Biochemist: A loop tryptophan, flanked in sequence by arginines, stands out at this site on bacterial holo-[acyl-carrier-protein] synthase.

The target is: MICGVGIDLVDVERMERLLERWGERAVARLFTPSEIRHCRGKVNRAECFAARFAAKEALAKALGHGWCEHFRWLDVEVVTDRAGKPSFVISGITRELVLQKRVFLSMTHIKSHSAAIVVTEEC

Our starting 64-residue minibinder is: SLYEELMELQDMKYIVGGDYYQEGQAIYQDVKNNPKSEEEKEEAEEKLEKLLEKAEEKLEELNQ

Backbone model:
Amino acid sequence: MICGVGIDLVDVERMERLLERWGERAVARLFTPSEIRHCRGKVNRAECFAARFAAKEALAKALGHGWCEHFRWLDVEVVTDRAGKPSFVISGITRELVLQKRVFLSMTHIKSHSAAIVVTEEC
Amino acid sequence: SLYEELMELQDMKYIVGGDYYQEGQAIYQDVKNNPKSEEEKEEAEEKLEKLLEKAEEKLEELNQ
């Protein structure tokens, strides 16, 4: 049974300015080393980061949960398979929030915005 | 503007924590929802500027 839906939309130009303002060490508080490495290899780095930011925000919305010591940015990693299909790898204490759930992710982008939708299902 | 300052706090909450943004949001909502003199509006802007300065100091600290 579906128990949550979240959607988020991120302005790519705003994300670019935020990445510059935040600085590298601060960005590493929101994105895993793998995510940073992946997005830095992209032609449009800001679009890649914006999509992952949107995905994590969409997850928070689907769970109805705020970011805190029990729901942490770095515990949530967006990964892509060889076909480009995105999914979450959720670890640490944050994993407890999704233990009894299936979590589905879809991402898309246009030039100006990246978007993500998350659906959660009770097992 | 008051709104622009609040949005800068929102942008930083992901790095420095949400307390500055929450405090700024309360100030913004008070001004938005209640009649204010020009002096009171200026005081609200000054409060938000000080919050933004604190948030920026925290960001610089975290990047060291």

Structural biologist: That is target Trp22, which the binder's first and third helices both touch. Every structure and outcome here is computed, not measured. Each step mutates the best binder so far, the incumbent.

Biochemist: With N63D as the only difference, would predicted binding stay the same?

Structural biologist: No, it decreases. Binder Asn63, on helix 3, hydrogen-bonds to the backbone of target Trp22, Arg25 and Ala26. Aspartate lacks its amide donor, which may matter here, but the variant has no reliable pose.

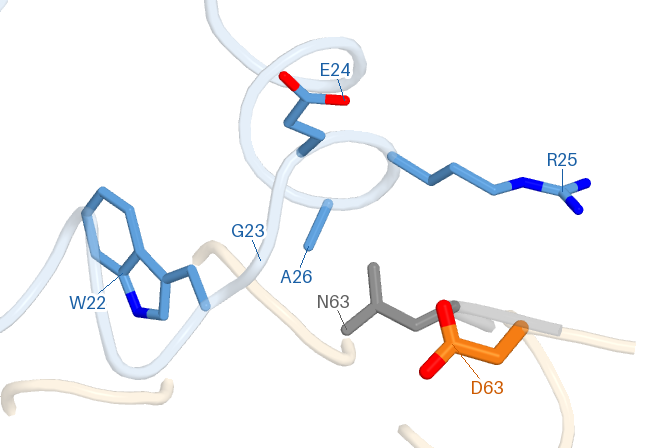
N63D overlaid on the earlier pose near target Trp22 and Arg25, with the old side chain gray, the new orange and target residues blue. Each close-up shows one of several predicted models, with close polar atoms joined by dashes; the text counts only contacts that most of the models share.

Biochemist: Would M12Q+Y14V+D19E make the modelled complex more or less stable?

Structural biologist: Less stable, with no trustworthy pose. Binder Tyr14 lies against target Leu30, Phe53, Glu57 and Trp73 and hydrogen-bonds to Glu57. Binder Met12 only grazes the target and Asp19 has no lasting contact, but blame cannot be assigned.

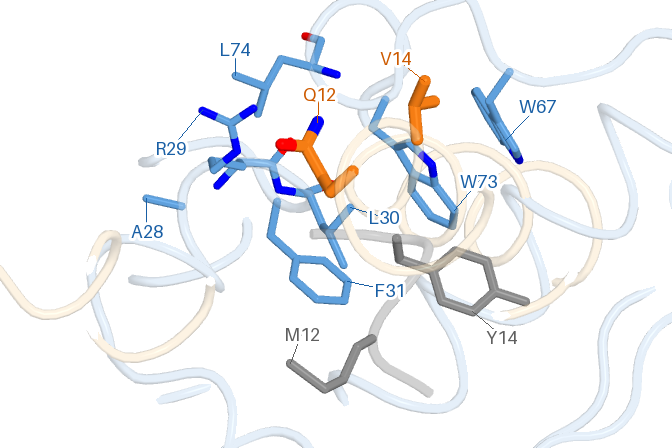
Y14V and M12Q overlaid on the earlier pose, with target Leu30, Trp67 and Trp73.

Biochemist: Is E4L+E8M predicted to beat the incumbent?

Structural biologist: No, it is poorer and cannot be placed confidently. Both mutations strip acids from helix 1. Binder Glu4 has no stable partner, but Glu8 pairs with target Arg21, a salt bridge methionine cannot make.

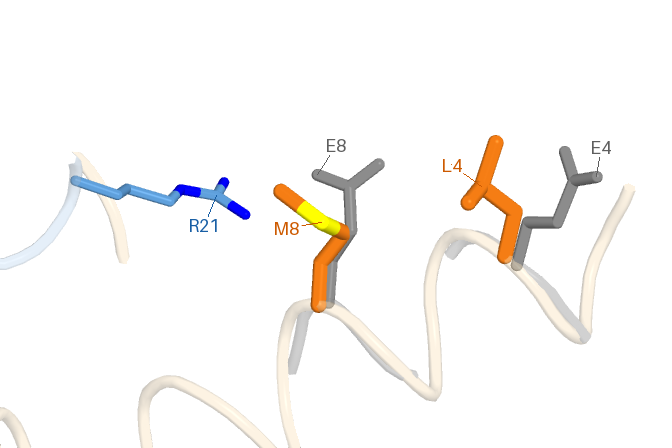
E8M and E4L overlaid on the earlier pose beside target Arg21.

Biochemist: Would dropping L59Q mean missing a better binder?

Structural biologist: No, predicted binding declines. Binder Leu59, on helix 3, rests on target Trp22. Glutamine may cover that ring less well, though its placement is uncertain.

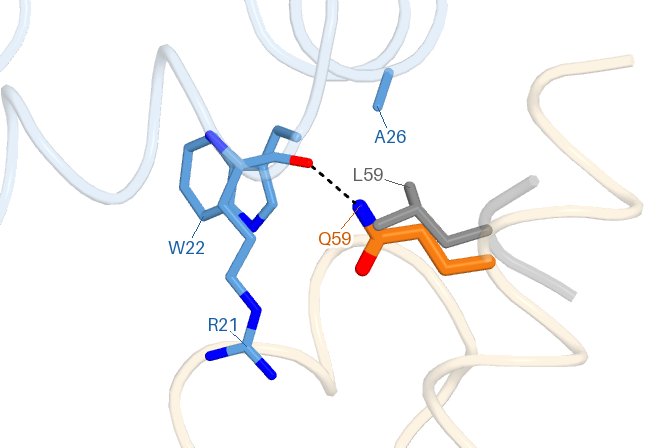
L59Q beside target Arg21, Trp22 and Ala26.

Biochemist: How does computed binding shift with D11I+Y14V+N63D?

Structural biologist: Hardly at all, so the incumbent stays, although the pose moves. Binder Ile11 trades aspartate's salt bridge to target Arg14 for packing on Leu18, Trp22 and Phe53, while binder Glu4 and Glu8 take over that arginine. Binder Val14 loses target Glu57, and Asp63 only brushes the target. Gains and losses may cancel.

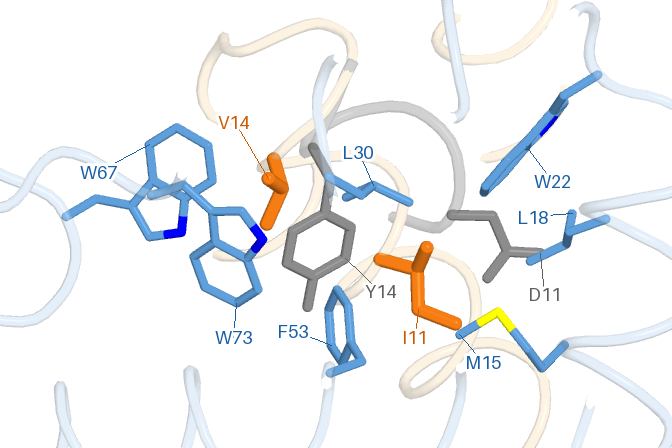
Y14V and D11I among target Leu18, Trp22, Leu30 and Phe53.

Biochemist: What does Q10R+D11I do to predicted affinity?

Structural biologist: Raises it, and this becomes the incumbent, in a shifted pose. Binder Gln10 scarcely reaches the target, whereas Arg10 forms salt bridges with target Asp8 and Glu57 and hydrogen-bonds to the Leu9 backbone, despite Lys61 nearby. Binder Ile11 nestles among target Met15, Leu18, Trp22 and Phe53, a greasy patch that seems ill suited to aspartate. Binder Glu4 and Glu8 engage target Arg14. Either mutation could be responsible, or both.

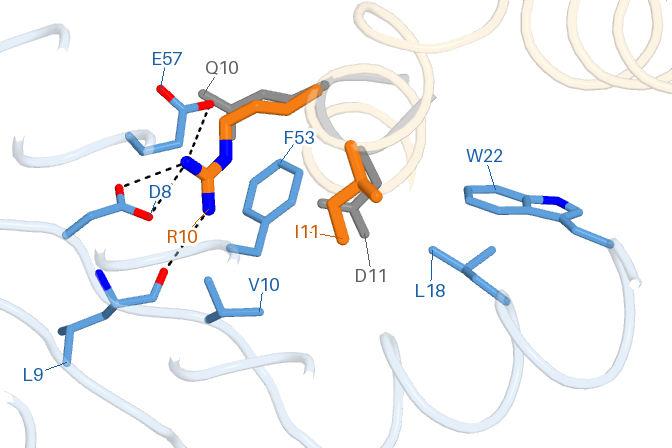
D11I and Q10R, with the old binder overlaid on the new pose, near target Asp8, Trp22, Phe53 and Glu57.

Biochemist: If E4L+E8M+Y14V were the only change, would modelled binding hold steady?

Structural biologist: No, it falls, and no pose is dependable. This removes both binder acids paired with target Arg14, plus the tyrosine's hydrogen bond to target Glu57; their costs cannot be separated.

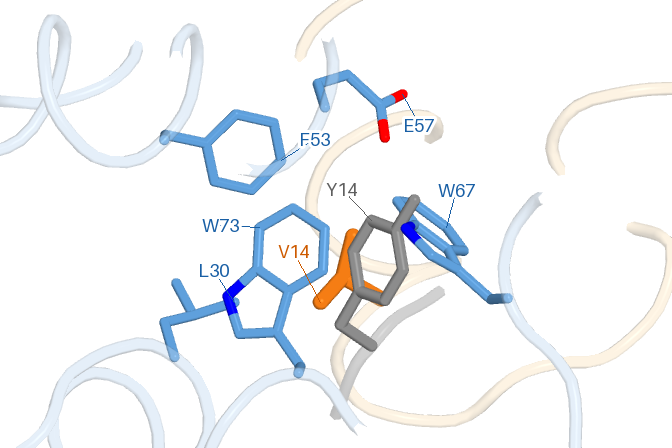
Y14V near target Leu30, Phe53, Glu57 and Trp73.

Biochemist: Is the predicted complex more or less stable with E8R+Y14V+L59K?

Structural biologist: Much less stable, with no convincing pose. Binder Glu8 pairs with target Arg14 and Arg21, so arginine there could repel both. The smaller residue 14 and the lysine replacing leucine against target Trp22 may also contribute.

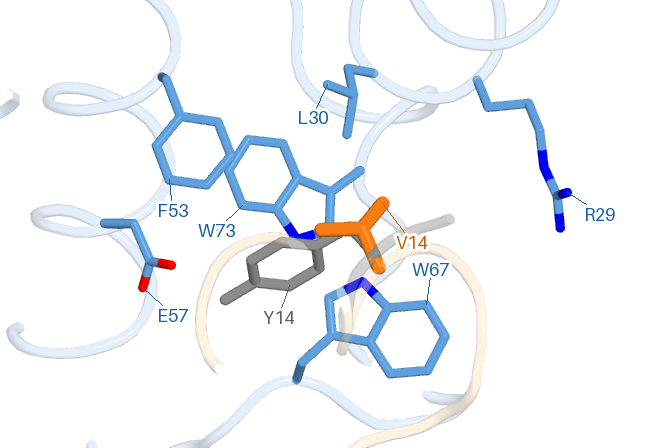
Y14V with target Leu30, Phe53 and Trp67.

Biochemist: Does E8M alone give a better binder in the predictions?

Structural biologist: No, a poorer one, without a settled pose. Methionine could plausibly keep glutamate's contact with target Leu18, but not its bridges to Arg14 and Arg21. I infer that binder position 8 needs its negative charge.

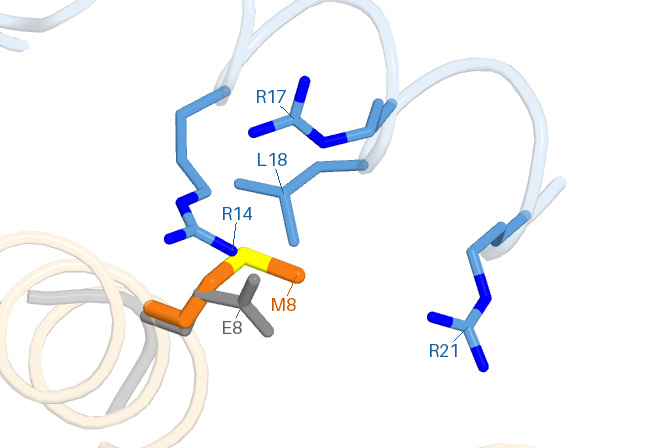
E8M near target Arg14, Leu18 and Arg21.

Biochemist: Would I lose a better binder by discarding Y14F+E56K+N63Q?

Structural biologist: No, computed binding weakens. Binder Phe14 keeps the packing and adds target Trp67, but cannot hydrogen-bond to Glu57. Binder Lys56 puts like charge beside target Arg21, replacing a salt bridge, and Gln63 loses the bond to the target's Trp22 backbone. Both binder salt bridges to target Arg14 also disappear.

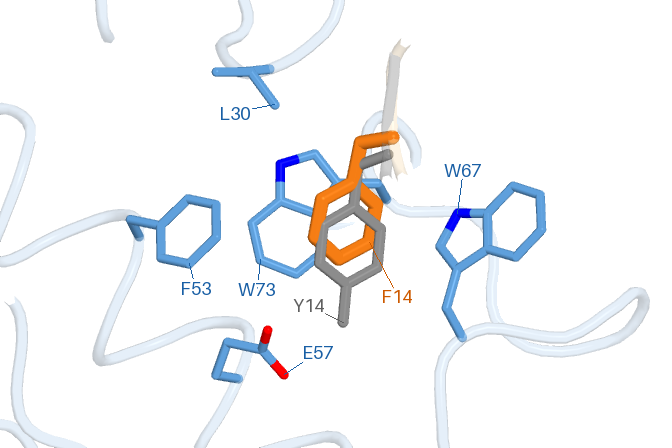
Y14F among target Phe53, Glu57, Trp67 and Trp73.

Biochemist: Which way does predicted binding move with K13M+I15L+L59F?

Structural biologist: Sharply downward, leaving no credible pose. Binder Lys13 loses the charge that pairs with target Glu57. Binder Ile15 fits against target Trp22, Ala26, Arg29 and Leu30, so reshaping it while enlarging residue 59 might crowd the tryptophan.

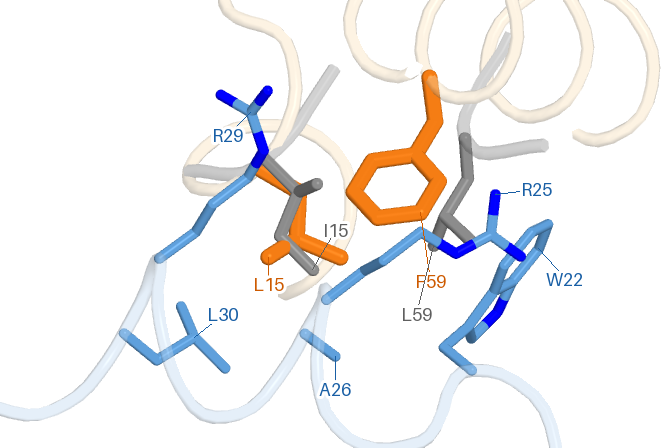
I15L and L59F around target Trp22, Ala26 and Leu30.

Biochemist: And the effect of I11V+K13V+L59H on modelled affinity?

Structural biologist: It lowers it greatly, with placement unresolved. Valine may underfill binder Ile11's hydrophobic patch, residue 13 can no longer pair with target Glu57, and histidine is a more polar neighbour for target Trp22. Any could contribute.

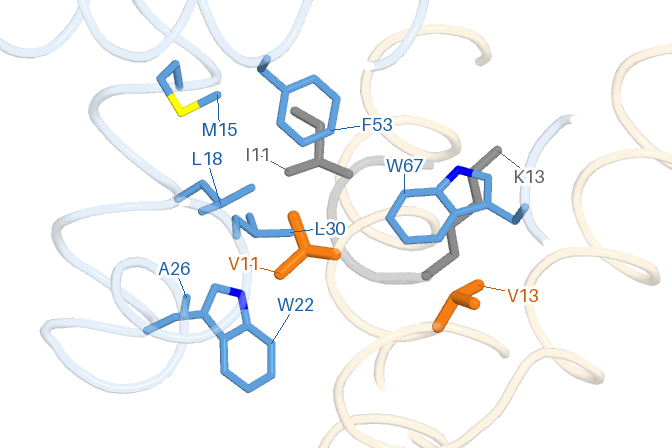
I11V and K13V with target Leu18, Trp22, Phe53 and Trp67.

Biochemist: Would K13R+L59R+N63D leave predicted binding unchanged?

Structural biologist: No, it increases, and all three carry forward. Binder Arg13 keeps the bridge to target Glu57 and adds packing on Trp67. Binder Arg59 lies against target Trp22 and Ala26; arginine's flat, charged tip often suits aromatic rings. Binder Asp63 hydrogen-bonds to the backbone of target Gly23 and Ala26. N63D alone hurt the starting design, so either its context matters or its companions outweigh it.

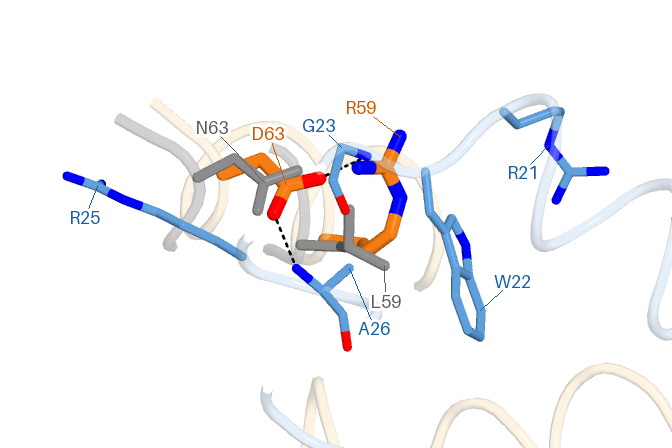
N63D and L59R near target Trp22, Gly23 and Ala26.

Biochemist: Does R10E+R13W+Q64M stabilize or destabilize the computed complex?

Structural biologist: It destabilizes it severely, and no pose is reliable. Binder Glu10 would face the acidic target Asp8 and Glu57, and Trp13 cannot bridge to Glu57 either. Binder Gln64 bonds to target Arg25 through backbone, so I suspect the charge changes more.

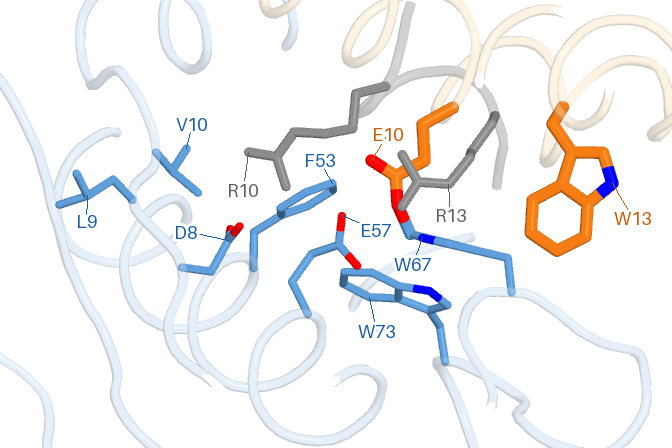
R10E and R13W near target Asp8, Glu57 and Trp67.

Biochemist: Is the E4Y+E8W+R59Q version expected to bind better?

Structural biologist: No, far worse, with no firm pose. Bulky aromatics replace the binder acids serving target Arg14 and Arg21, and glutamine replaces the arginine on target Trp22. That fits the earlier losses at binder positions 8 and 59, without isolating either.

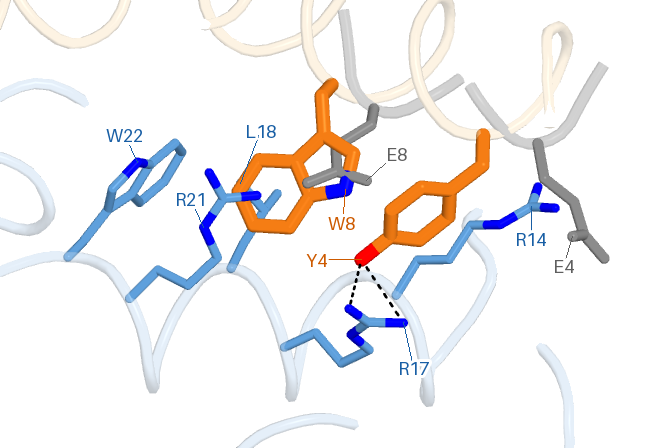
E8W and E4Y beside target Arg14, Leu18 and Arg21.

Biochemist: If I skip Y14V alone, do I miss a better binder?

Structural biologist: Yes, it is predicted to bind better and becomes the incumbent. Binder Val14 retains target Leu30, Phe53, Trp67 and Trp73 while giving up Glu57. Elsewhere, binder Met12 regains target Trp22 and Glu56 loses its bridge to Arg21. The contacts don't clearly explain the gain; perhaps a compact side chain seats the helix better. The tyrosine's hydrogen bond appears dispensable here, and earlier losses involving Y14V may reflect other mutations or a different background.

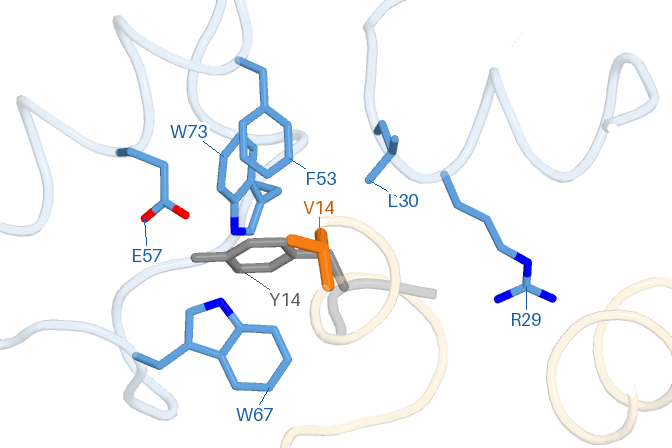
Y14V with target Leu30, Phe53, Trp67 and Trp73.

Biochemist: Does modelled binding shift with R10K+I11M?

Structural biologist: Yes, steeply downward, conservative as both look. Binder Lys10 keeps the bridge to target Asp8 but loses those polar links to Glu57 and the Leu9 backbone, probably because lysine cannot span several partners as arginine does. Binder Met11 gains target Met15 but loses Trp22. Either loss could matter.

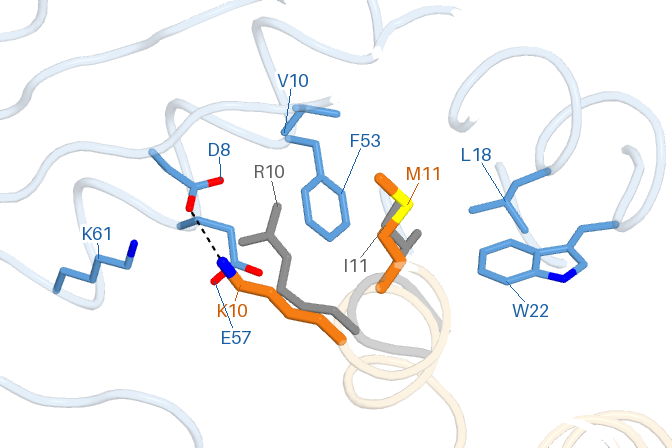
I11M and R10K near target Asp8, Trp22, Phe53 and Glu57.

Biochemist: What does E4L+E8D+V14I do to predicted affinity?

Structural biologist: Raises it, so all three are kept. Binder Leu4 still leans on target Arg14 without the salt bridge. Binder Asp8 keeps its bridge to that arginine and its contact with target Leu18, though it loses Arg21. Binder Ile14 touches the same residues as valine, perhaps more snugly, and Ile11 regains target Met15. No single mutation can be credited.

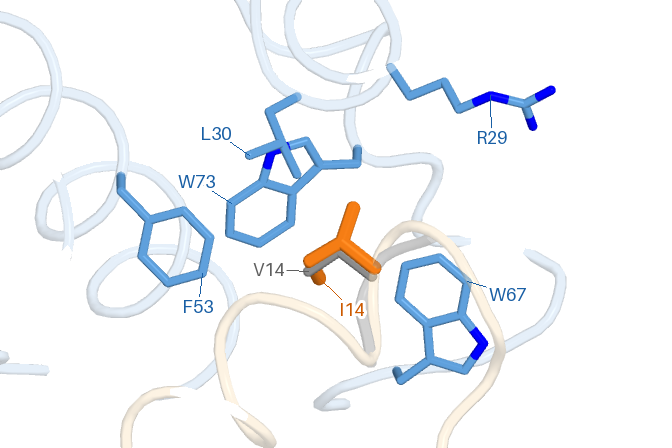
V14I among target Leu30, Phe53, Trp67 and Trp73.

Biochemist: Which design is best overall?

Structural biologist: That last one, with a confidently modelled interface and much better predicted binding than the start. It carries E4L+E8D+Q10R+D11I+K13R+Y14I+L59R+N63D.

Its sequence is: SLYLELMDLRIMRIIVGGDYYQEGQAIYQDVKNNPKSEEEKEEAEEKLEKLLEKAEEKREELDQ

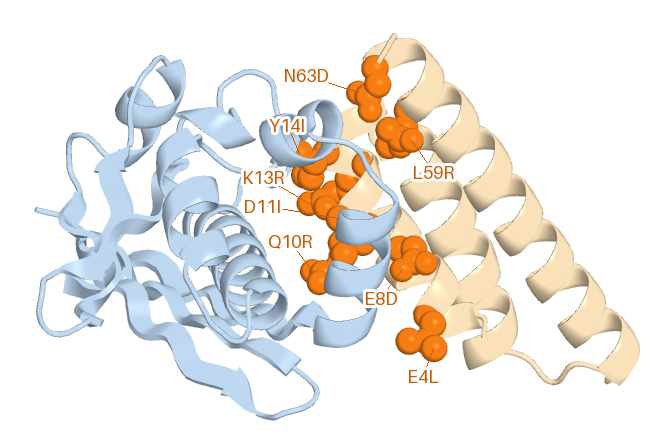
The final complex, target pale blue and binder pale orange, with side chains that differ from the start as orange spheres.

Biochemist: So what does this target want from a binder?

Structural biologist: The predictions favor a branched aliphatic core on helix 1. Binder Ile11 covers target Met15, Leu18, Trp22 and Phe53; Ile14 meets target Leu30, Phe53, Trp67 and Trp73; and Ile15 lies on target Trp22, Ala26, Arg29 and Leu30.

Around that core they favor complementary charges: arginines at binder 10 and 13 for the target's Asp8 and Glu57 patch, and an acid at binder 8 for target Arg14, while position 4 can be leucine. On helix 3, binder Arg59 rests on target Trp22, and Asp63 engages target Arg25 and Arg29.

They disfavor removing the acid at binder 8 and putting glutamine at 59. With less certainty, since the mutations come in groups, avoid replacing binder Arg10 or Ile11 even with close relatives, losing the positive charge at 13, or placing a positive charge beside target Arg21.